Editing a minibinder against Marinobacter phosphoglycolate phosphatase

The target is phosphoglycolate phosphatase from Marinobacter, and the sequence used may be one domain of it. The site is a patch of loops, met by two helices of a 63-residue minibinder. All structures and outcomes here are computed rather than measured, so real binding may differ.

Target sequence: MIDTYLFDWGGTLMVDFPGTPGKMCDWKVVQAVDGAPEALEFLSQSAKIYVATGAEESSESEIKGAFSRVGLDKFVSGYFCKSNVGLPKGSPEFLEAILNRLGLPASRAAVVGDSFVKDIKPAMRLGIKPIWLTQENAPRGTEVRVIRSLRELCI

Starting binder: MPLSPDERAVVAEYRQLLRNNLREFLRELRDNPGSRALRRRYADGFQIIVAQMRQELRRRRGR

Structure prediction before any mutation:
Amino acid sequence: MIDTYLFDWGGTLMVDFPGTPGKMCDWKVVQAVDGAPEALEFLSQSAKIYVATGAEESSESEIKGAFSRVGLDKFVSGYFCKSNVGLPKGSPEFLEAILNRLGLPASRAAVVGDSFVKDIKPAMRLGIKPIWLTQENAPRGTEVRVIRSLRELCI
Amino acid sequence: MPLSPDERAVVAEYRQLLRNNLREFLRELRDNPGSRALRRRYADGFQIIVAQMRQELRRRRGR
């Protein structure tokens, strides 16, 4: 049973505006991805929700601050980033460290992200349920749940 | 109706954000010229930025 969700931040829960300088908590424009409030509210009723981000410059409190600006922080149980994990997100060790800190087997967790290379492949390698938010088709021969909208998580 | 100094500052901030985002769009488009997903993502982002600018200007004018 999946009872823990690890969400990516930019492009998954909050809109990424590429080329914007500075930290998202300080951006002029912040926006929740369409369907994010509905999905997080639904999942939080039966699961724990964490953010697992590759952000290198943002602290945990700054990430929480950005989520607060869009009203999502109340659904999130914790934020994992390079500064508090001590590892970059691009390696499978990042997700493994998170599972260890939560005392959680991979079989109880799912990863939700928009990047196949950065989010989905590392999850697959660790046996974490991969959920790919994309308008593209999954590569042939992969077992990945593809969703086109976060609202598909409300089923 | 002419923009106040505060309103001009707001427009300037949003214009810089649009300019930064357009630069990044053109960079990614060079590598993926046929990508409809890329074009839609940036179009959606541009619309969000413009909508928030309009809302902020309306708030400052008491609407």

The site comprises target residues V15 to P21, K28 to Q31, and Q135. The binder starts with E13, Y14, L17, N21 and E24 facing it from helix 1, and Y42, I48, I49, Q52, E56 and R60 from helix 2. Each round edits the parent, meaning the best binder so far.

Round 1. What do E24L, I49F and E56D do together? Result: predicted affinity decreases sharply. In the parent, E24 rests on target P18 and G19, I49 lies against target F17, and E56 forms a salt bridge with target K28. A bulkier ring may crowd F17, or the shorter aspartate may fall short of K28, but the variant cannot be placed reliably enough to tell. The parent stays.

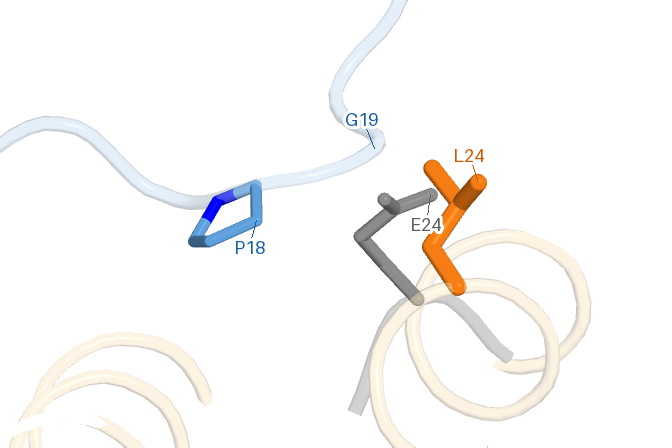
E24L beside target P18 and G19, with the old side chain gray, the new one orange and target residues blue. In every panel, a dashed line is a polar contact in that particular model; a bond that most other predictions lack is treated as absent in the text.

Round 2. How does the binder respond to E13W, Y14R and E56W? Result: the predicted effect is strongly negative, and the edits are dropped. The parent's E13 and E56 both pair with target K28, while its Y14 leans on target K28 and V29. The variant has no dependable position, plausibly because it loses both acids and brings a positive charge toward the lysine.

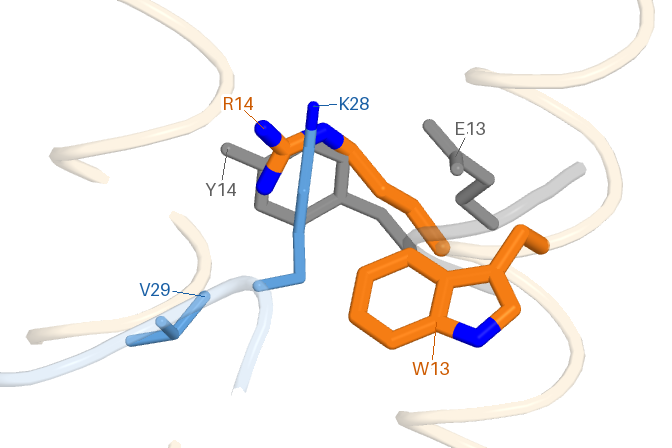
E13W and Y14R near target K28 and V29, with the variant laid onto the parent's pose.

Round 3. What about L17W with E56Q? Result: predicted affinity decreases greatly, so the parent is retained. Binder L17 sits against target T20 and V29, where tryptophan may be too large, and glutamine at 56 lacks the charge for a salt bridge to target K28. The new contacts are uncertain, and either edit could be responsible.

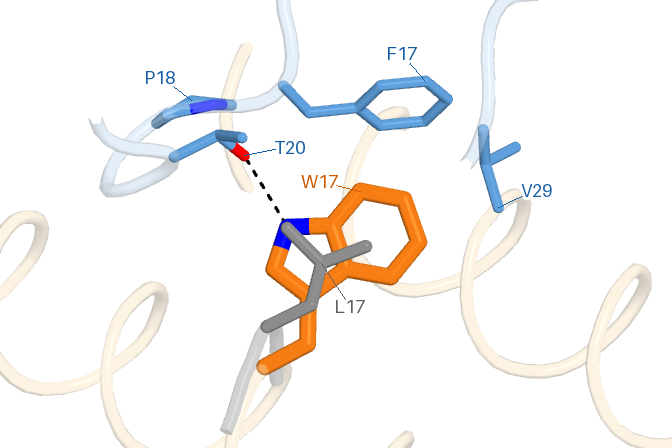
L17W among target F17, P18, T20 and V29.

Round 4. What happens with Y14W alone? Result: the predicted effect is strongly negative. The parent's tyrosine lies against target K28 and V29, whereas the tryptophan variant finds no clear placement. Being aromatic is evidently not enough, and ring size or shape may matter. Tyrosine stays.

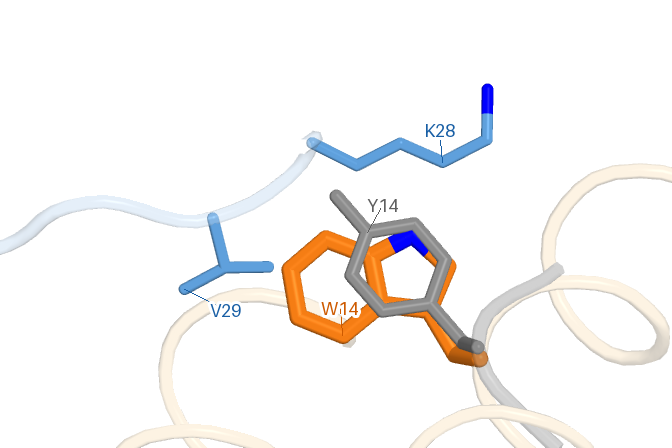
Y14W next to target K28 and V29.

Round 5. How does N21L fare? Result: predicted affinity increases, and this variant becomes the parent. Asparagine makes a hydrogen bond to the backbone of target P18, while leucine only grazes that proline. These contacts do not explain the gain, though a nonpolar side chain may suit the surroundings of target F17 and P18.

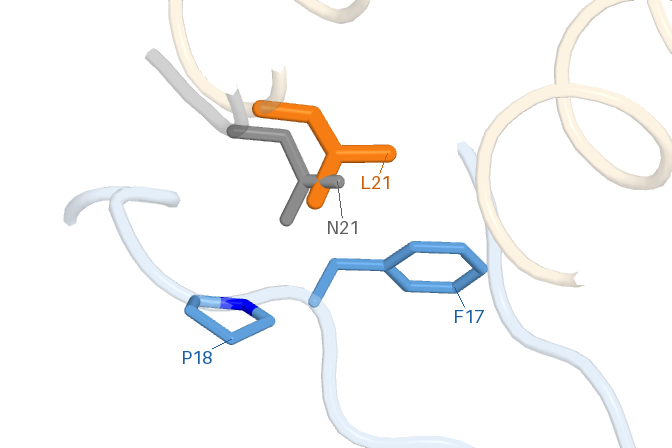
N21L beside target F17 and P18.

Round 6. What follows from G45N and Q52R? Result: the predicted effect is positive, and both edits are carried forward. Glycine 45 hardly reaches target F17, but asparagine rests on it and hydrogen-bonds to the backbone of target D16. Arginine 52 keeps glutamine's hydrogen bonds to target Q31 and the V30 backbone, and it lies along V29. Elsewhere, binder L17 loses target V29 and binder Y42 loses target P18. The added contacts seem to outweigh these losses, although neither edit can be credited alone.

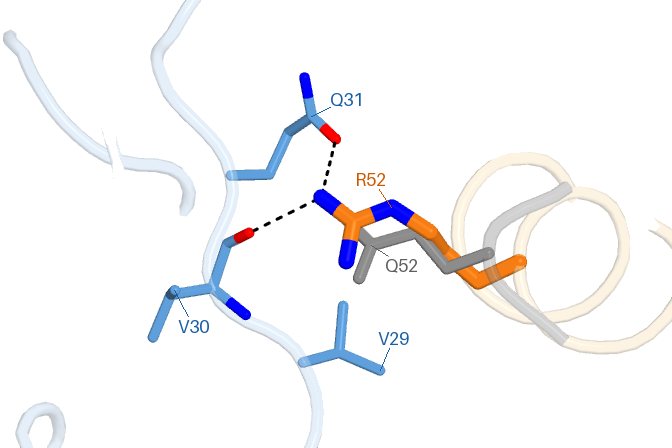
Q52R alongside target V29, V30 and Q31.

Round 7. What does Y14V do? Result: there is a large decrease in predicted affinity, and the parent stands. Its Y14 now rests on target K28, where a flat ring can cover the lysine's hydrocarbon stem. Valine may be too short to do so, and it also favors helices less. The variant's own contacts are unresolved.

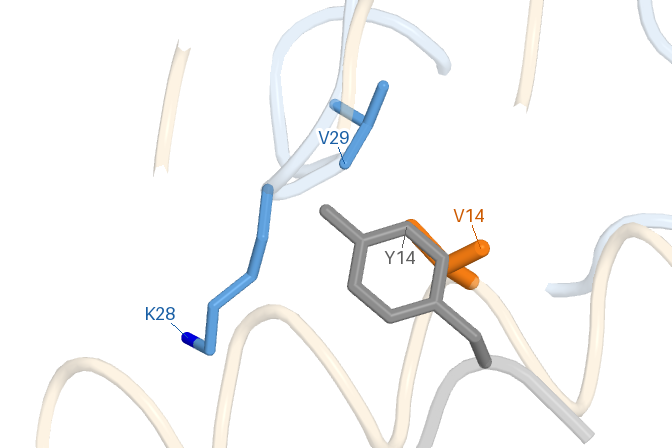
Y14V near target K28 and V29.

Round 8. Does L21Q make a difference? Result: predicted affinity is essentially unchanged, so leucine remains. In this parent, L21 lies against target F17. Glutamine keeps that contact and adds a hydrogen bond to the target P18 backbone, which may only repay the cost of taking a polar group out of water.

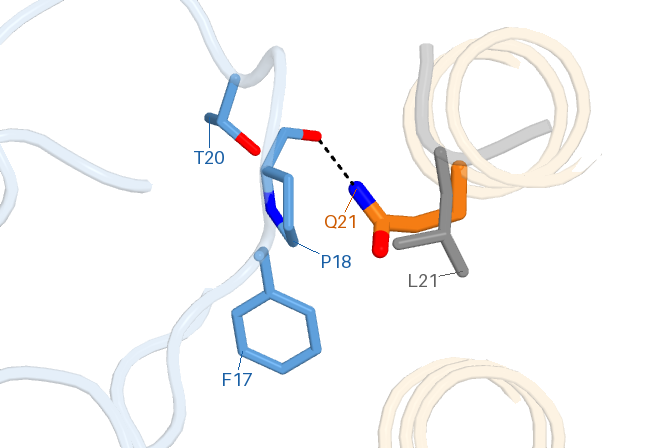
L21Q with target F17, P18 and T20.

Round 9. How do R40L, R41M and I49K play out? Result: their predicted effect is strongly negative, and none is kept. In the parent, R40 has no lasting target contact, R41 brushes target P18, and I49 presses on target F17. Putting a charge against that ring is a plausible cause, but the variant's placement is uncertain, and losing the arginines could also matter.

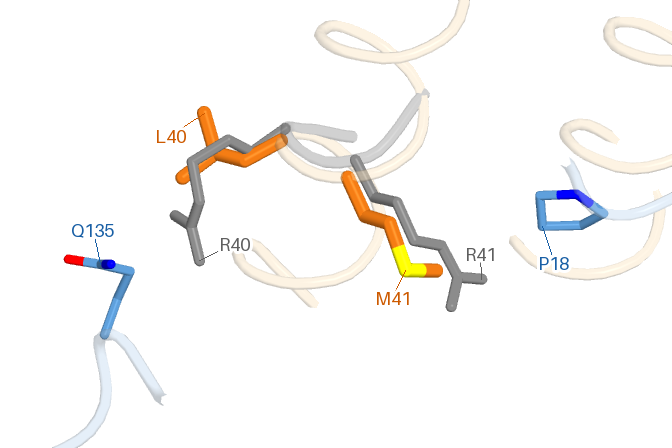
R41M and R40L with target P18 and Q135, with the variant superimposed on the parent's pose.

Round 10. What if Y14F, N20T and E56L are combined? Result: predicted affinity decreases steeply, leaving the parent in place. Its Y14 and E56 both engage target K28, while its N20 skims target P18, G19 and P21. No reliable arrangement emerges for the variant. The missing salt bridge is one suspect, but its effect cannot be separated from those of the lost tyrosine hydroxyl and the new threonine.

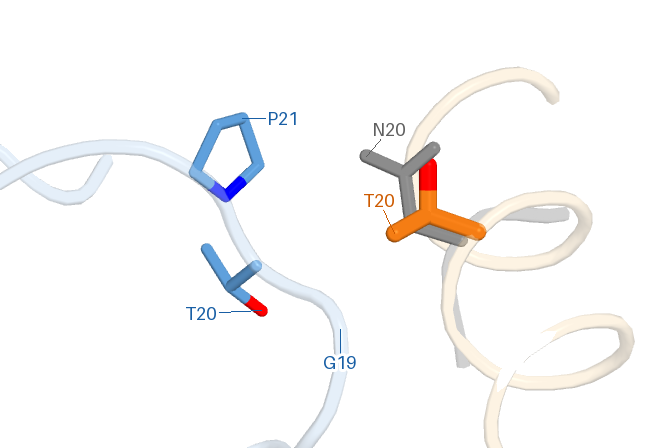
N20T near target G19, T20 and P21, with the variant laid onto the parent's pose.

Round 11. Where do E28L, I49T and E56Q lead? Result: the predicted effect is negative and large, so the edits are discarded. Binder E28 makes only glancing contact with target P18. The other two edits alter firmer contacts, since threonine offers target F17 less nonpolar surface than isoleucine and glutamine offers target K28 no opposite charge. Either may contribute, though the variant's contacts cannot be established.

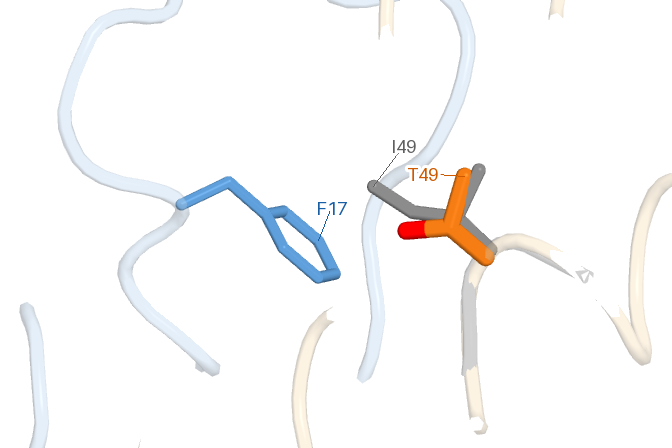
I49T beside target F17, with the variant overlaid on the parent's pose.

Round 12. What is the effect of R52F? Result: predicted affinity decreases, and arginine stays. Phenylalanine still covers target V29 but cannot make the hydrogen bonds to target Q31 and the V30 backbone. Binder Y42 regains target P18, apparently without making up the loss. This suggests that position 52 benefits from polar groups as well as bulk.

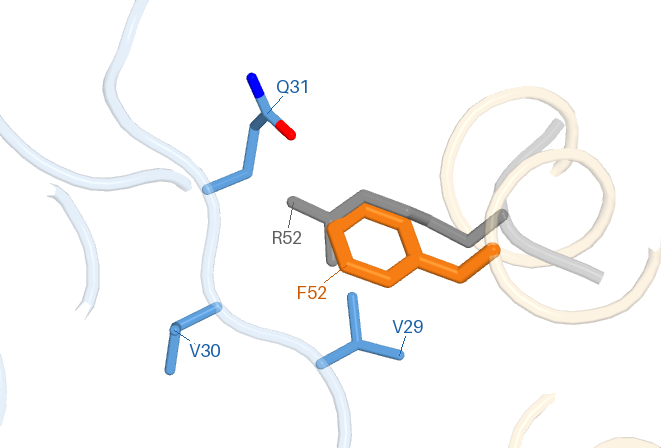
R52F alongside target V29, V30 and Q31.

Round 13. How does E24A compare with the parent? Result: the predicted effect is about neutral, and the edit is not adopted. Alanine keeps glutamate's contact with target P18 but gives up G19. Meanwhile, binder Y42 meets target P18 and binder I49 meets target V29. The acid appears dispensable here, perhaps because these changes balance.

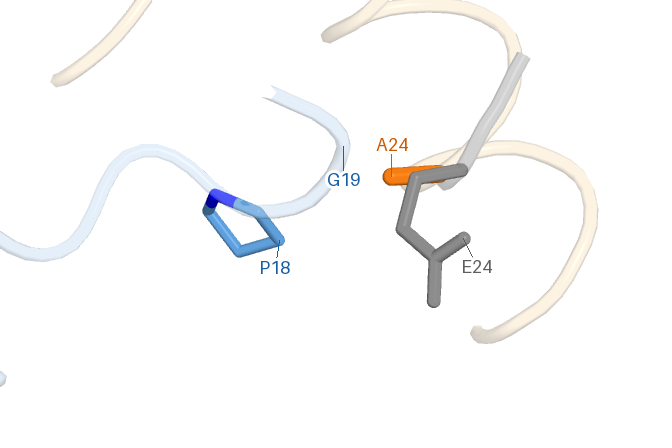
E24A beside target P18 and G19.

Round 14. What comes of L17I with N45M? Result: predicted affinity holds roughly steady, and the parent is kept. Isoleucine 17 rests on target K28, as leucine does in the parent. Methionine 45 trades the hydrogen bond to target D16 for wider nonpolar contact across V15, F17 and P18. Binder Y42 gains target P18 and binder I49 gains target V29, while binder I48 loses target V15. Broader packing may compensate for the lost bond.

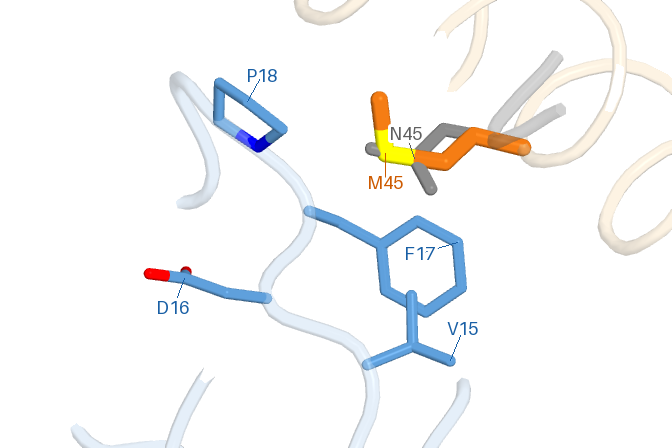
N45M among target V15, D16, F17 and P18.

Round 15. What do Y14I, L21N and I48H bring? Result: predicted affinity decreases sharply, and the parent carries on. Its Y14 meets target K28, its L21 meets target F17, and its I48 spans target V15, F17 and Q31. The variant, which has no trustworthy placement, loses the ring at 14 and makes two nonpolar positions more polar. Any of these changes could contribute.

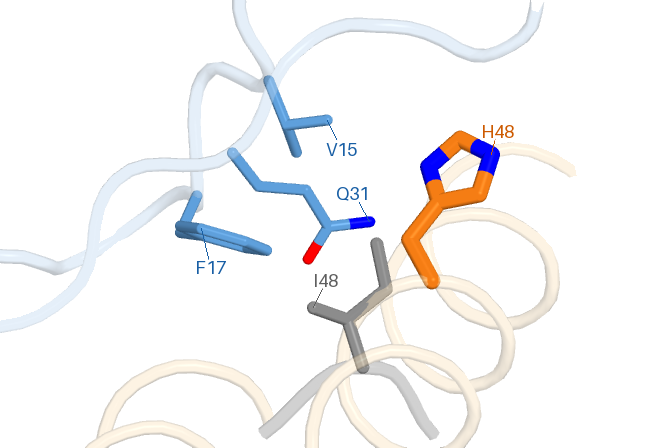
I48H with target V15, F17 and Q31.

Round 16. What happens when M1G joins L21Q and E24A? Result: the predicted effect is positive, and all three edits are kept. Glutamine 21 preserves the contact with target F17 and adds a hydrogen bond to the P18 backbone. Alanine 24 retains target P18 but not G19, and binder Y42 returns to P18. Position 1, in a loop, has no stable target contact before or after. L21Q and E24A are each neutral alone, so they may cooperate around P18, or M1G may act indirectly. The contacts do not settle which.

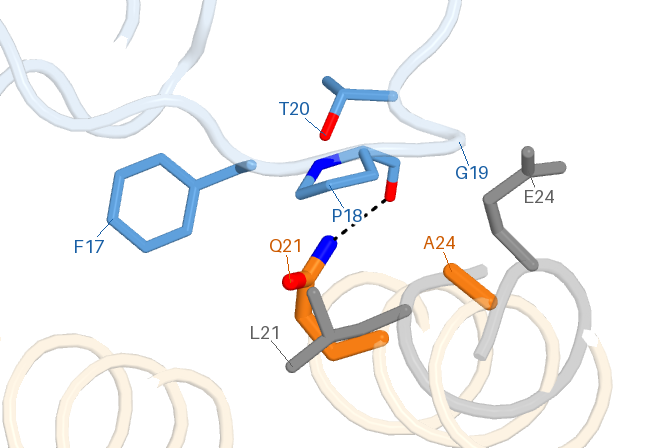
L21Q and E24A beside target F17, P18, G19 and T20.

The best design overall comes from round 16 and carries M1G, N21Q, E24A, G45N and Q52R relative to the start. Its predicted affinity is far higher than the starting binder's, and its interface is modelled with confidence.

Final binder: GPLSPDERAVVAEYRQLLRNQLRAFLRELRDNPGSRALRRRYADNFQIIVARMRQELRRRRGR

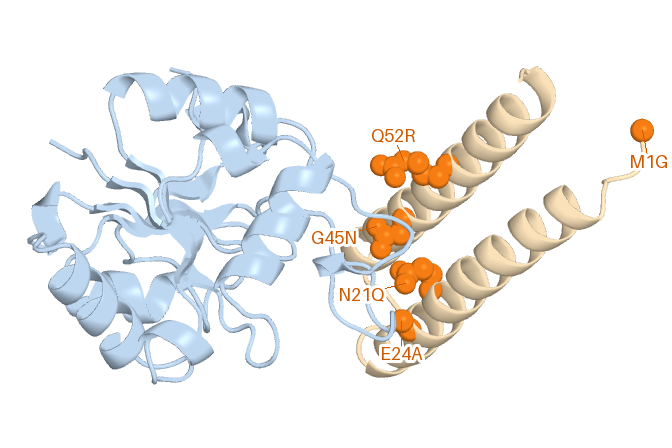
The whole final complex, with the target pale blue, the binder pale orange and side chains that differ from the start as orange spheres.

The predictions favor a binder that surrounds target K28 with glutamates at 13 and 56, tyrosine at 14 and an aliphatic side chain at 17. The evidence is clearest for tyrosine, since tryptophan or valine alone greatly decreases predicted affinity. Every variant that replaces either glutamate also fares badly, though always with other edits present.

Around target V15 to P18, the predictions favor isoleucines at binder positions 48 and 49, and a side chain at 45 that reaches target F17, such as asparagine or possibly methionine. Leucine and glutamine both serve at 21, with the best design pairing glutamine with a small alanine at 24. Along target V29 to Q31, they favor a long hydrogen-bond donor at binder position 52, such as arginine.

The predictions argue against replacing binder Y14 or putting phenylalanine at 52. More tentatively, because these edits come in groups, they also disfavor tryptophan at 17, polar or aromatic replacements at 48 and 49, and shortening or removing the acids that meet target K28.